Stepwise mutation of a nanobody against a bacterial ubiquitin-like domain-containing protein

The target was a ubiquitin-like domain-containing protein from Bacteria, and the binder was a nanobody of 113 residues. All structures and outcomes below are computational predictions, inferred from how a model judged the interface; none was measured. Both chains are numbered sequentially from their first residue.

Target sequence: MENDNGKEKADKDDNKIELEFVTTGGDLTDTFPENQPLHALKRQVMQRLGLDPSQADQFTVLRDGVELDESKKLSELGLTAGTVLFIERREVVKV

Starting nanobody sequence: DVQLQASGGGSVQAGGSLRLSCVASQNVSDFFFVGWYRQVPGSQRERVALIVGDRTLFAGSVEGRFTISRDNAKNSIYLQMNNLKPEDSAVYYCRANRGRTYWGQGTQVTVSS

The predicted pose of the binder on its target:
């Protein structure tokens, strides 16, 4: 009779990346875990800079003017240490 | 590699004006944003003004007194500072960003009452 052995849980995230966020509410530089999705980081940064995180879907994250995929982890976005990201309100679509 | 050279600092009495200049070694139109920051000893560097695309952002303490402009033909960024106050005394740094940030050397602005 074979028992199901417990498996080691080795889900560690010890990689961090220094990023700066430039926003309408101010600037923030810090290190962040690379395994964190960008949309969660956007909300965190907005809150720390006095923007309303409940409005996060109205804001986009840009690198050099190009919108990033916020569902991606930082490790999946091709960022390097010292990368600057911009957070700004999306333009209102005219009807 | 990008180099930024800031100049135009000096001493002025309160109510006076100064114009800071920053010359880039590459086309300033290639940067996503450009701007000016300032720092007093013992404090963090703080944002003064940015150009992002066609938009400008100003610190509340300088709004209405400072203007920022870009001259692509001269690869230059300018900060026109009017109605200067002693609180504006600081070392001013220009900044440009394309993938990463580049900083100019500081230029001292001193406003006496």
């Amino acid at each position: 009779m074979e028992n199901d052995n417990g498996k080691e849980k080795a889900d560690k995230d010890d990689n961090k990346i220094e990023l700066e966020f430039v926003t309408t509410g101010g600037d923030l530089t810090d290190t962040f875990p690379e395994n964190q999705p960008l949309h969660a980081l956007k909300r965190q940064v907005m809150q720390r800079l006095g923007l309303d995180p409940s409005q996060a879907d109205q804001f986009t994250v840009l690198r050099d003017g190009v919108e990033l995929d916020e569902s991606k982890k930082l490790s999946e976005l091709g960022l390097t240490a010292g990368t600057v990201l911009f957070i700004e309100r999306r333009e209102v679509v005219k009807v | 590699d990008v180099q930024l050279q800031a100049s135009g600092g000096g001493s002025v009495q309160a109510g006076g004006s100064l114009r800071l200049s920053c010359v880039a070694s590459q086309n300033v139109s290639d940067f996503f944003f450009v701007g000016w920051y300032r720092q007093v000893p013992g404090s963090q560097r703080e944002r003064v003004a940015l150009i992002v695309g066609d938009r400008t952002l100003f610190a509340g303490s300088v709004e209405g007194r400072f203007t920022i402009s870009r001259d692509n033909a001269k690869n230059s960024i300018y900060l026109q500072m009017n109605n200067l106050k002693p609180e504006d005394s600081a070392v001013y740094y220009c900044r440009a960003n394309r993938g990463r940030t580049y900083w100019g050397q500081g230029t001292q602005v001193t406003v006496s009452s």

The binding site combined a greasy patch with acidic surroundings. Target residues Val22, Leu62, Val84 and Phe86 supplied the hydrophobic surface, while target Glu20, Asp27, Asp64 and Glu88 supplied negative charge. In the starting design, binder Phe32 in the first CDR loop lay against target Asp64, Gly65 and Phe86, and neighbouring Phe33 lay against Val22 and Val84. From the framework, binder Tyr37 hydrogen-bonded to target Asp27, and the side chain of binder Arg47 formed a salt bridge with Asp27 and a hydrogen bond to the backbone of Thr23. In the second CDR, binder Val52 contacted target Phe86 and binder Arg55 paired with target Glu88. In the third CDR, binder Arg95 formed salt bridges with target Glu20 and Asp27, binder Asn97 contacted Val84, and the backbone of binder Gly99 hydrogen-bonded to Asp64. Each candidate below was compared with the parent, meaning the best design at that point.

The first candidate carried Arg95Trp+Arg98Lys, both in the third CDR. Arg95 bridged target Glu20 and Asp27, whereas Arg98 made only slight contact with target Asp64. Regarding the target, the double variant was predicted to be a worse binder than the parent, so the starting design was retained. Trp95 rested on target Val84 and both salt bridges were gone; Lys98 touched Asp64 as lightly as the arginine had. The loss of charge pairing beside two acidic residues probably contributed, although the two mutations were not separated.

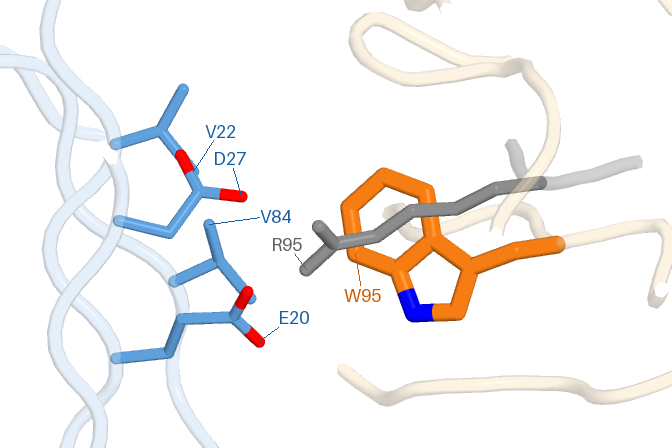
Close-up of Arg95Trp, with the old side chain in gray, the new one in orange and target residues Glu20, Val22, Asp27 and Val84 in blue. These views use one predicted model apiece and draw its polar contacts as dashes; a bond that most other predictions lack is treated as absent in the text.

The next candidate combined Leu57Ile, in the second CDR, with Arg98Lys. In the parent, Leu57 only grazed target Phe86 and Arg98 only grazed target Asp64. Following Leu57Ile+Arg98Lys, binding to the target was predicted to be enhanced, and both mutations were carried forward. Ile57 now lay against target Thr24, while Lys98 kept the slight contact with Asp64. The new contact at Thr24 may have helped, but credit cannot be assigned to either mutation alone.

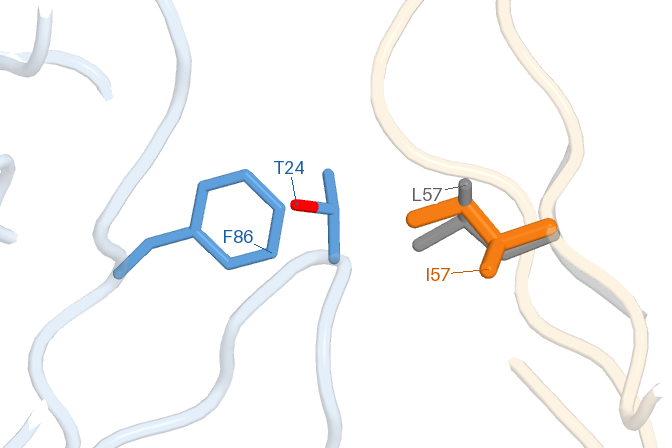
Close-up of Leu57Ile, with target residues Thr24 and Phe86 drawn.

Thr101Met was tried next, near the end of the third CDR, where Thr101 came only marginally within reach of target Glu20 and Val84. For binding to the target, the mutation was predicted to be harmful, and Thr101 was kept. Met101 made a fuller contact with target Val84, so the contacts do not account for the decline.

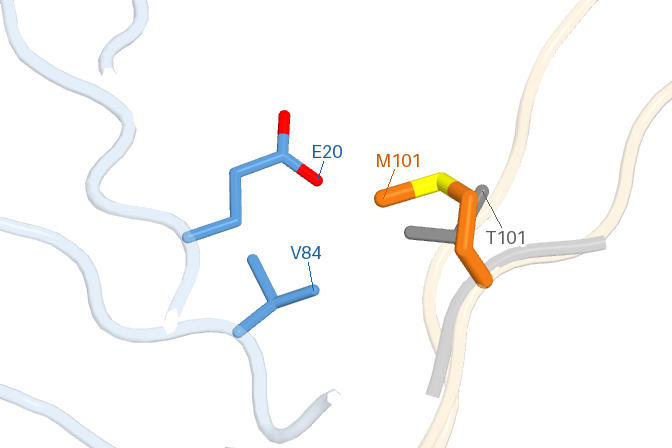
Close-up of Thr101Met, with target residues Glu20 and Val84 drawn.

The following candidate was Gly99Ser. Gly99, in the third CDR, used its backbone to hydrogen-bond to target Asp64. Gly99Ser in the binder, when compared with the parent, was predicted to produce about equivalent binding, and the glycine was retained. Ser99 preserved the backbone hydrogen bond and added another from its side chain to Asp64. The added polar contact perhaps contributed little beyond the bond already present.

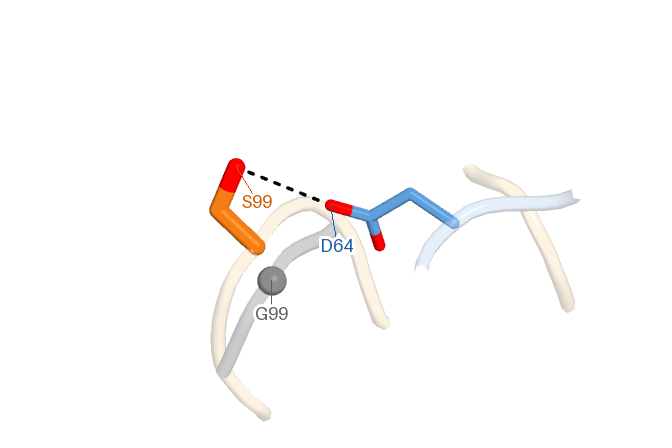
Close-up of Gly99Ser, with target residue Asp64 drawn.

Asn97His altered the middle of the third CDR, where Asn97 lay against target Val84. Regarding the target, the Asn97His variant was predicted to be a better binder than the parent, and His97 was carried forward. His97 still contacted Val84, while binder Arg95 lost its salt bridge with target Asp27 and kept the one with Glu20. A plausible reason is that the larger, aromatic histidine covered Val84 better while remaining polar.

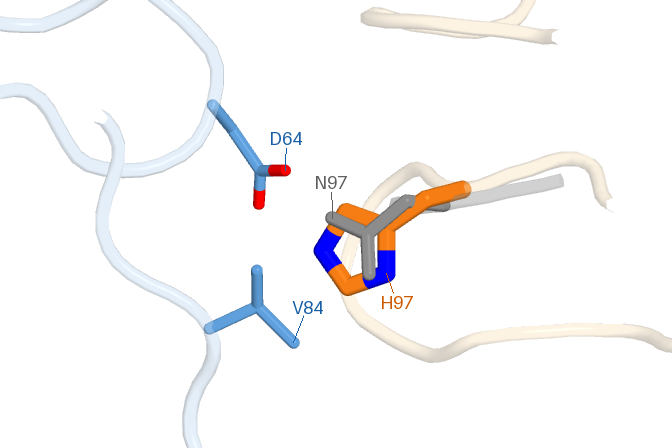
Close-up of Asn97His, with target residues Asp64 and Val84 drawn.

Phe32Asp came next, in the first CDR. Phe32 covered target Asp64, Gly65 and Phe86. Following this mutation, binding to the target was predicted to be strongly reduced, and Phe32 was retained. Asp32 sat close to target Asp64, with contacts to Gly65 and Phe86 gone, and binder Phe33 also lost its contact with target Val22. Repulsion between two negative charges, together with the lost hydrophobic surface, probably explains the drop.

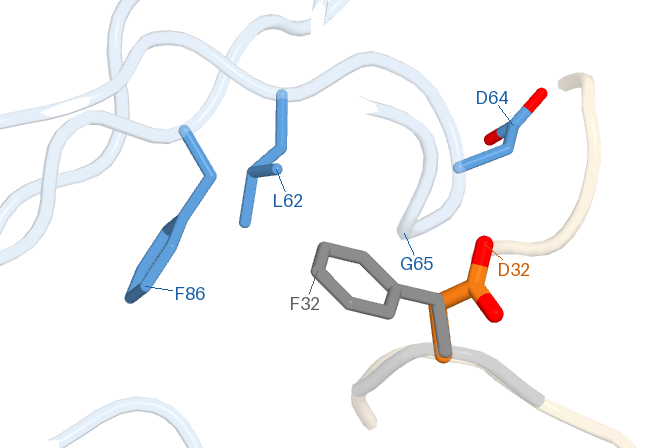
Close-up of Phe32Asp, with target residues Leu62, Asp64, Gly65 and Phe86 drawn.

Val52Phe enlarged a second-CDR side chain that rested on target Phe86. For binding to the target, the mutation was predicted to be more or less inconsequential, and Val52 stayed in the parent. Phe52 kept Phe86 and reached target Glu88 as well, and binder Arg95 regained its salt bridge with Asp27. The extra bulk apparently gained little beside an acidic residue.

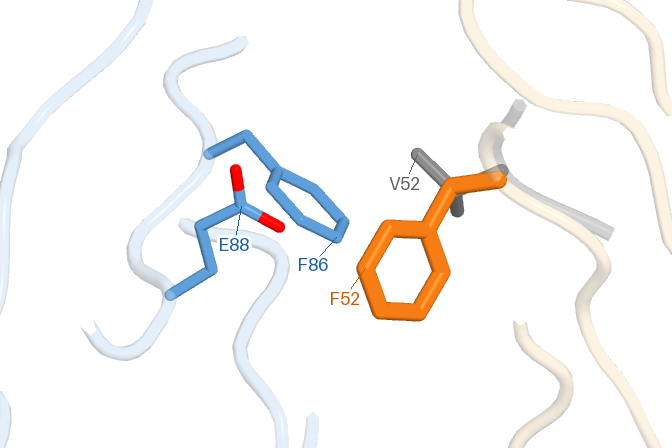
Close-up of Val52Phe, with target residues Phe86 and Glu88 drawn.

His97Ser returned to the third CDR, where the parent's His97 contacted target Val84. His97Ser in the binder, when compared with the parent, was predicted to produce looser binding, and the histidine was kept. Ser97 scarcely reached Val84. Elsewhere, binder Tyr37 gained packing against target Asp27, Arg95 regained its bridge to Asp27, and Gly99 formed a backbone-to-backbone hydrogen bond with Val84. These gains evidently did not compensate, probably because serine is too small to cover the valine.

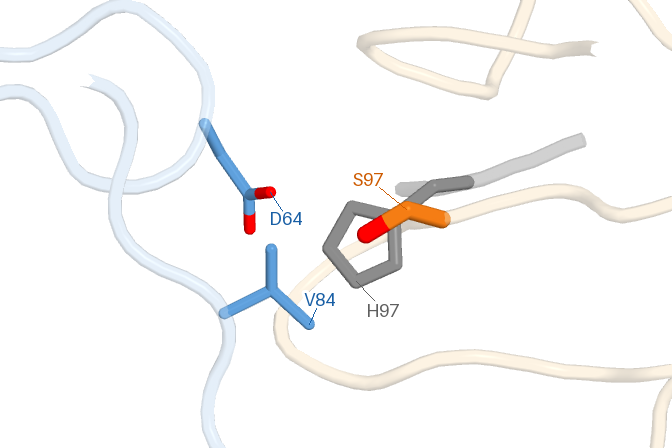
Close-up of His97Ser, with target residues Asp64 and Val84 drawn.

Phe32Leu+Phe33Ala changed both first-CDR aromatics together. Phe32 covered target Asp64, Gly65 and Phe86, and Phe33 covered Val22 and Val84. Regarding the target, this double variant was predicted to be a far worse binder than the parent, and both phenylalanines were retained. Leu32 and Ala33 each touched only target Phe86. Binder Tyr37, Arg95 and His97 picked up contacts with Asp27, Asp27 and Phe86 respectively, while Arg47 lost its packing on Asp27. The smaller hydrophobic surface is the likely cause, though the share of each mutation is unknown.

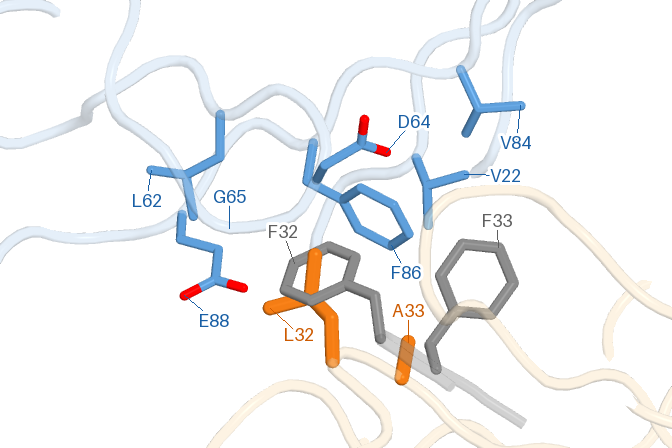
Close-up of Phe32Leu+Phe33Ala, with target residues Val22, Leu62, Asp64, Gly65, Val84, Phe86 and Glu88 drawn.

Val52Ala trimmed the same second-CDR position that had earlier been enlarged, with Val52 again resting on target Phe86. Following the mutation, binding to the target was predicted to be essentially unaltered, and Val52 was kept. Ala52 still touched Phe86, binder Arg55 added a side-chain hydrogen bond to the backbone of target Arg89, and Arg95 regained its bridge to Asp27. Side-chain size at this position seems to matter little.

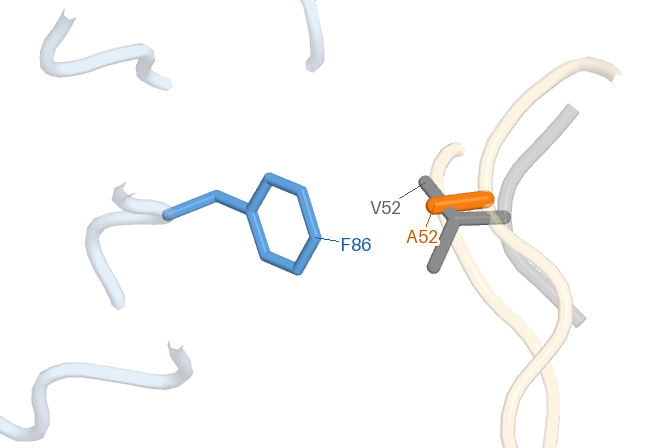
Close-up of Val52Ala, with target residue Phe86 drawn.

Arg95Asn was then tested on its own. In the parent, Arg95 formed a salt bridge with target Glu20. For binding to the target, the mutation was predicted to be severely harmful, and Arg95 was retained. The model no longer placed the variant reliably on the target, so no new contacts can be described. Asparagine is polar but uncharged, and the loss of the pairing with Glu20 is the probable reason.

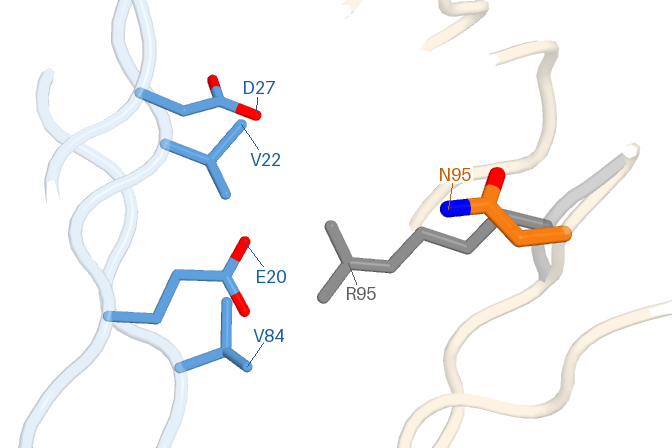
Close-up of Arg95Asn laid onto the earlier design's pose, with target residues Glu20, Val22, Asp27 and Val84 drawn.

Phe32Thr+Arg95Met altered the first and third CDRs together. Phe32 covered target Asp64, Gly65 and Phe86, and Arg95 bridged Glu20. The pair in the binder, when compared with the parent, was predicted to produce much looser binding, and neither mutation was kept. Again the placement was too uncertain for contacts to be read. Removing an aromatic ring and a positive charge at once plausibly weakened both halves of the interface, but their effects cannot be separated.

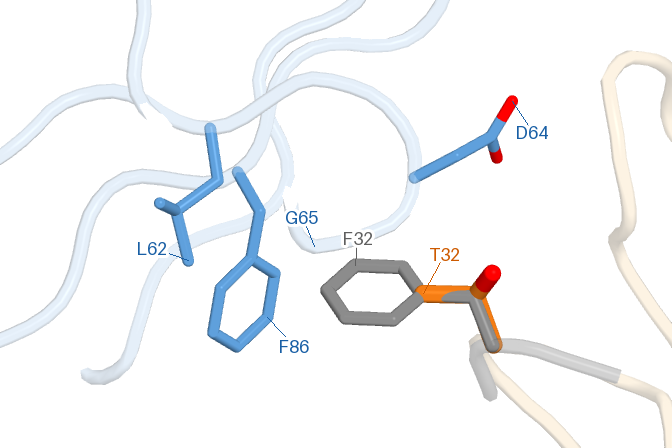
Close-up of Phe32Thr, from the Phe32Thr+Arg95Met variant laid onto the earlier design's pose, with target residues Leu62, Asp64, Gly65 and Phe86 drawn.

His97Phe replaced one aromatic ring with another at the position contacting target Val84. Regarding the target, the His97Phe variant was predicted to be a worse binder than the parent, and His97 remained. Phe97 still lay on Val84 and binder Arg95 regained its bridge to Asp27, but binder Phe33 lost its own contact with Val84. Phenylalanine lacks the polar character of histidine, which may matter near Asp64.

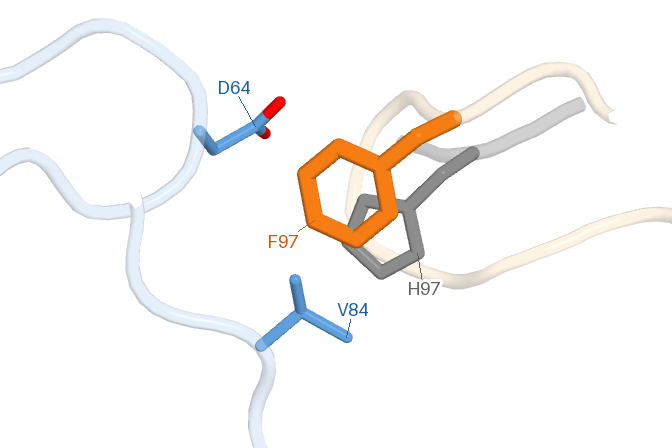
Close-up of His97Phe, with target residues Asp64 and Val84 drawn.

Lys98Tyr changed a third-CDR residue that, in the current parent, lay against target Asp64. Following Lys98Tyr, binding to the target was predicted to be enhanced, and Tyr98 was carried forward. Tyr98 still lay against Asp64, and binder Phe32 gained a contact with target Leu62. The broad aromatic side chain probably offered more surface here than lysine, outweighing the loss of a positive charge near an acidic residue.

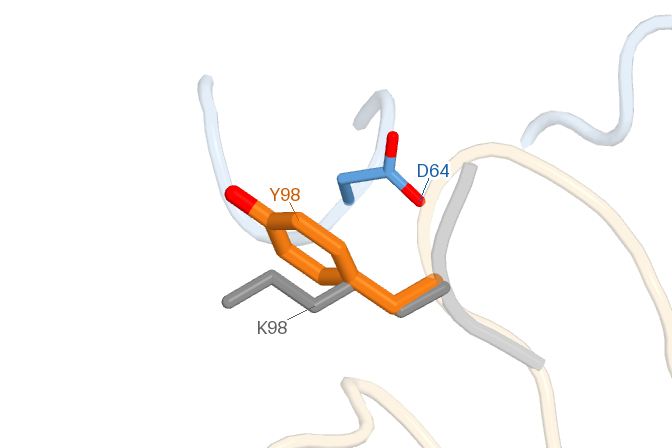
Close-up of Lys98Tyr, with target residue Asp64 drawn.

Arg95His revisited the residue paired with target Glu20. For binding to the target, this mutation was predicted to be severely harmful, and the arginine was kept. No dependable placement resulted, so the new side chain's contacts are unknown. Histidine is shorter than arginine and much less reliably charged, making it a doubtful partner for Glu20.

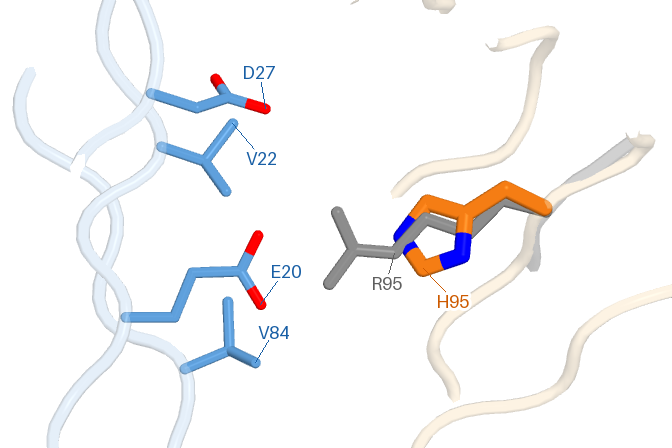
Close-up of Arg95His laid onto the earlier design's pose, with target residues Glu20, Val22, Asp27 and Val84 drawn.

Tyr98Asn replaced the tyrosine that lay against target Asp64. Tyr98Asn in the binder, when compared with the parent, was predicted to produce much looser binding, and Tyr98 was retained. Asn98 had only a marginal contact with Asp64. Asparagine is polar but small and not aromatic, so the lost surface is the likely reason.

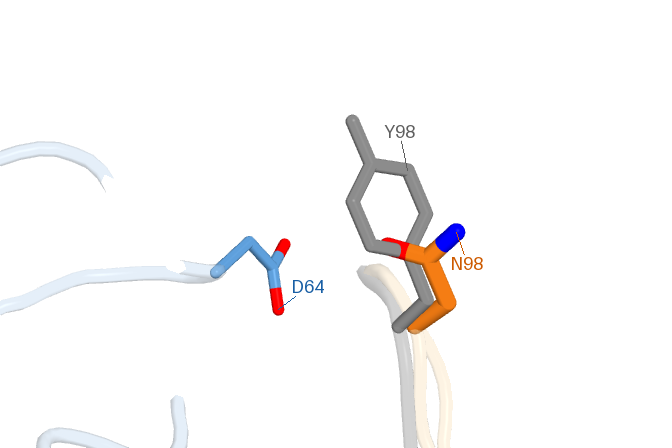
Close-up of Tyr98Asn, with target residue Asp64 drawn.

Phe32Pro+Arg95Thr again changed the first and third CDRs together. Phe32 now covered target Leu62, Asp64, Gly65 and Phe86, and Arg95 bridged Glu20. Regarding the target, the variant was predicted to be a far worse binder than the parent, and both original residues stayed. The model gave no trustworthy placement. Loss of the aromatic surface and of the charge could each have contributed, and the pair does not distinguish them.

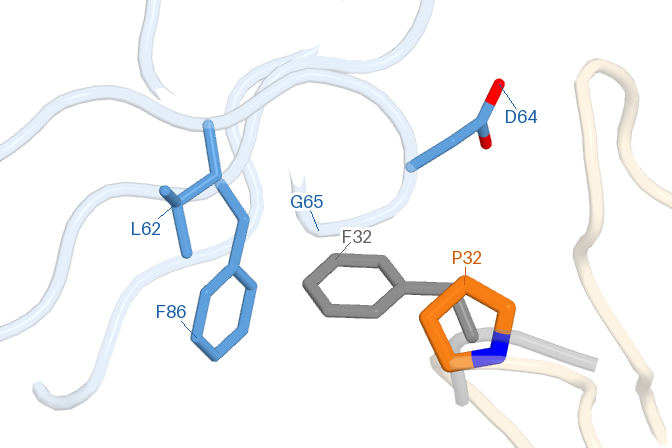
Close-up of Phe32Pro, from the Phe32Pro+Arg95Thr variant laid onto the earlier design's pose, with target residues Leu62, Asp64, Gly65 and Phe86 drawn.

The best design overall was therefore the parent carrying Leu57Ile, Asn97His and Tyr98 in place of the original Arg98. It was predicted to bind far better than the starting design, with a confidently modelled interface.

Final nanobody sequence: DVQLQASGGGSVQAGGSLRLSCVASQNVSDFFFVGWYRQVPGSQRERVALIVGDRTIFAGSVEGRFTISRDNAKNSIYLQMNNLKPEDSAVYYCRAHYGRTYWGQGTQVTVSS

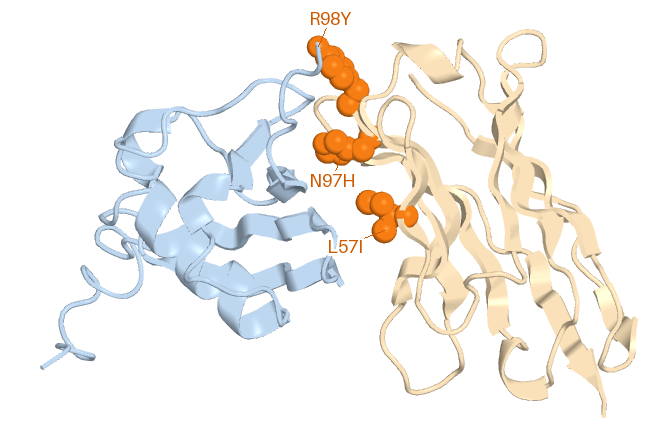
The whole final complex, with the target in pale blue, the binder in pale orange and the side chains that differ from the start shown as orange spheres.

Taken together, the predictions favor a binder that matches both the greasy patch and the acidic residues of this target. Position 95 should hold arginine, which pairs with target Glu20: asparagine and histidine were each strongly unfavorable alone, and every other replacement also failed, though in company with a second mutation. Position 32 should hold a large aromatic residue to cover Leu62, Gly65 and Phe86; aspartate alone was strongly unfavorable beside Asp64, while leucine, threonine and proline failed only in combinations. Phe33, over Val22 and Val84, appears worth keeping, but it was never tested separately.

At position 97, histidine was favored over asparagine, serine and phenylalanine, which suggests a need for both a ring and polarity; in the final model it contacted Val84 and hydrogen-bonded to Asp64. At position 98, tyrosine was favored over lysine and, by a wide margin, over asparagine. Isoleucine at position 57 contacted Thr24, but its benefit was never separated from that of Arg98Lys. Position 52 tolerated alanine, valine or phenylalanine, and position 99 tolerated glycine or serine, so neither looks like a promising source of gains. Thr101 was better left alone than changed to methionine. Tyr37, Arg47 and Arg55 supplied polar or charged contacts to Asp27, Thr23 and Glu88, but they were never mutated, so their importance is only inferred. The main things to avoid are negative charge near Asp64, loss of the arginine facing Glu20, and small side chains where an aromatic ring covers the surface. Added contacts alone were a poor guide, since several candidates gained them without any predicted improvement.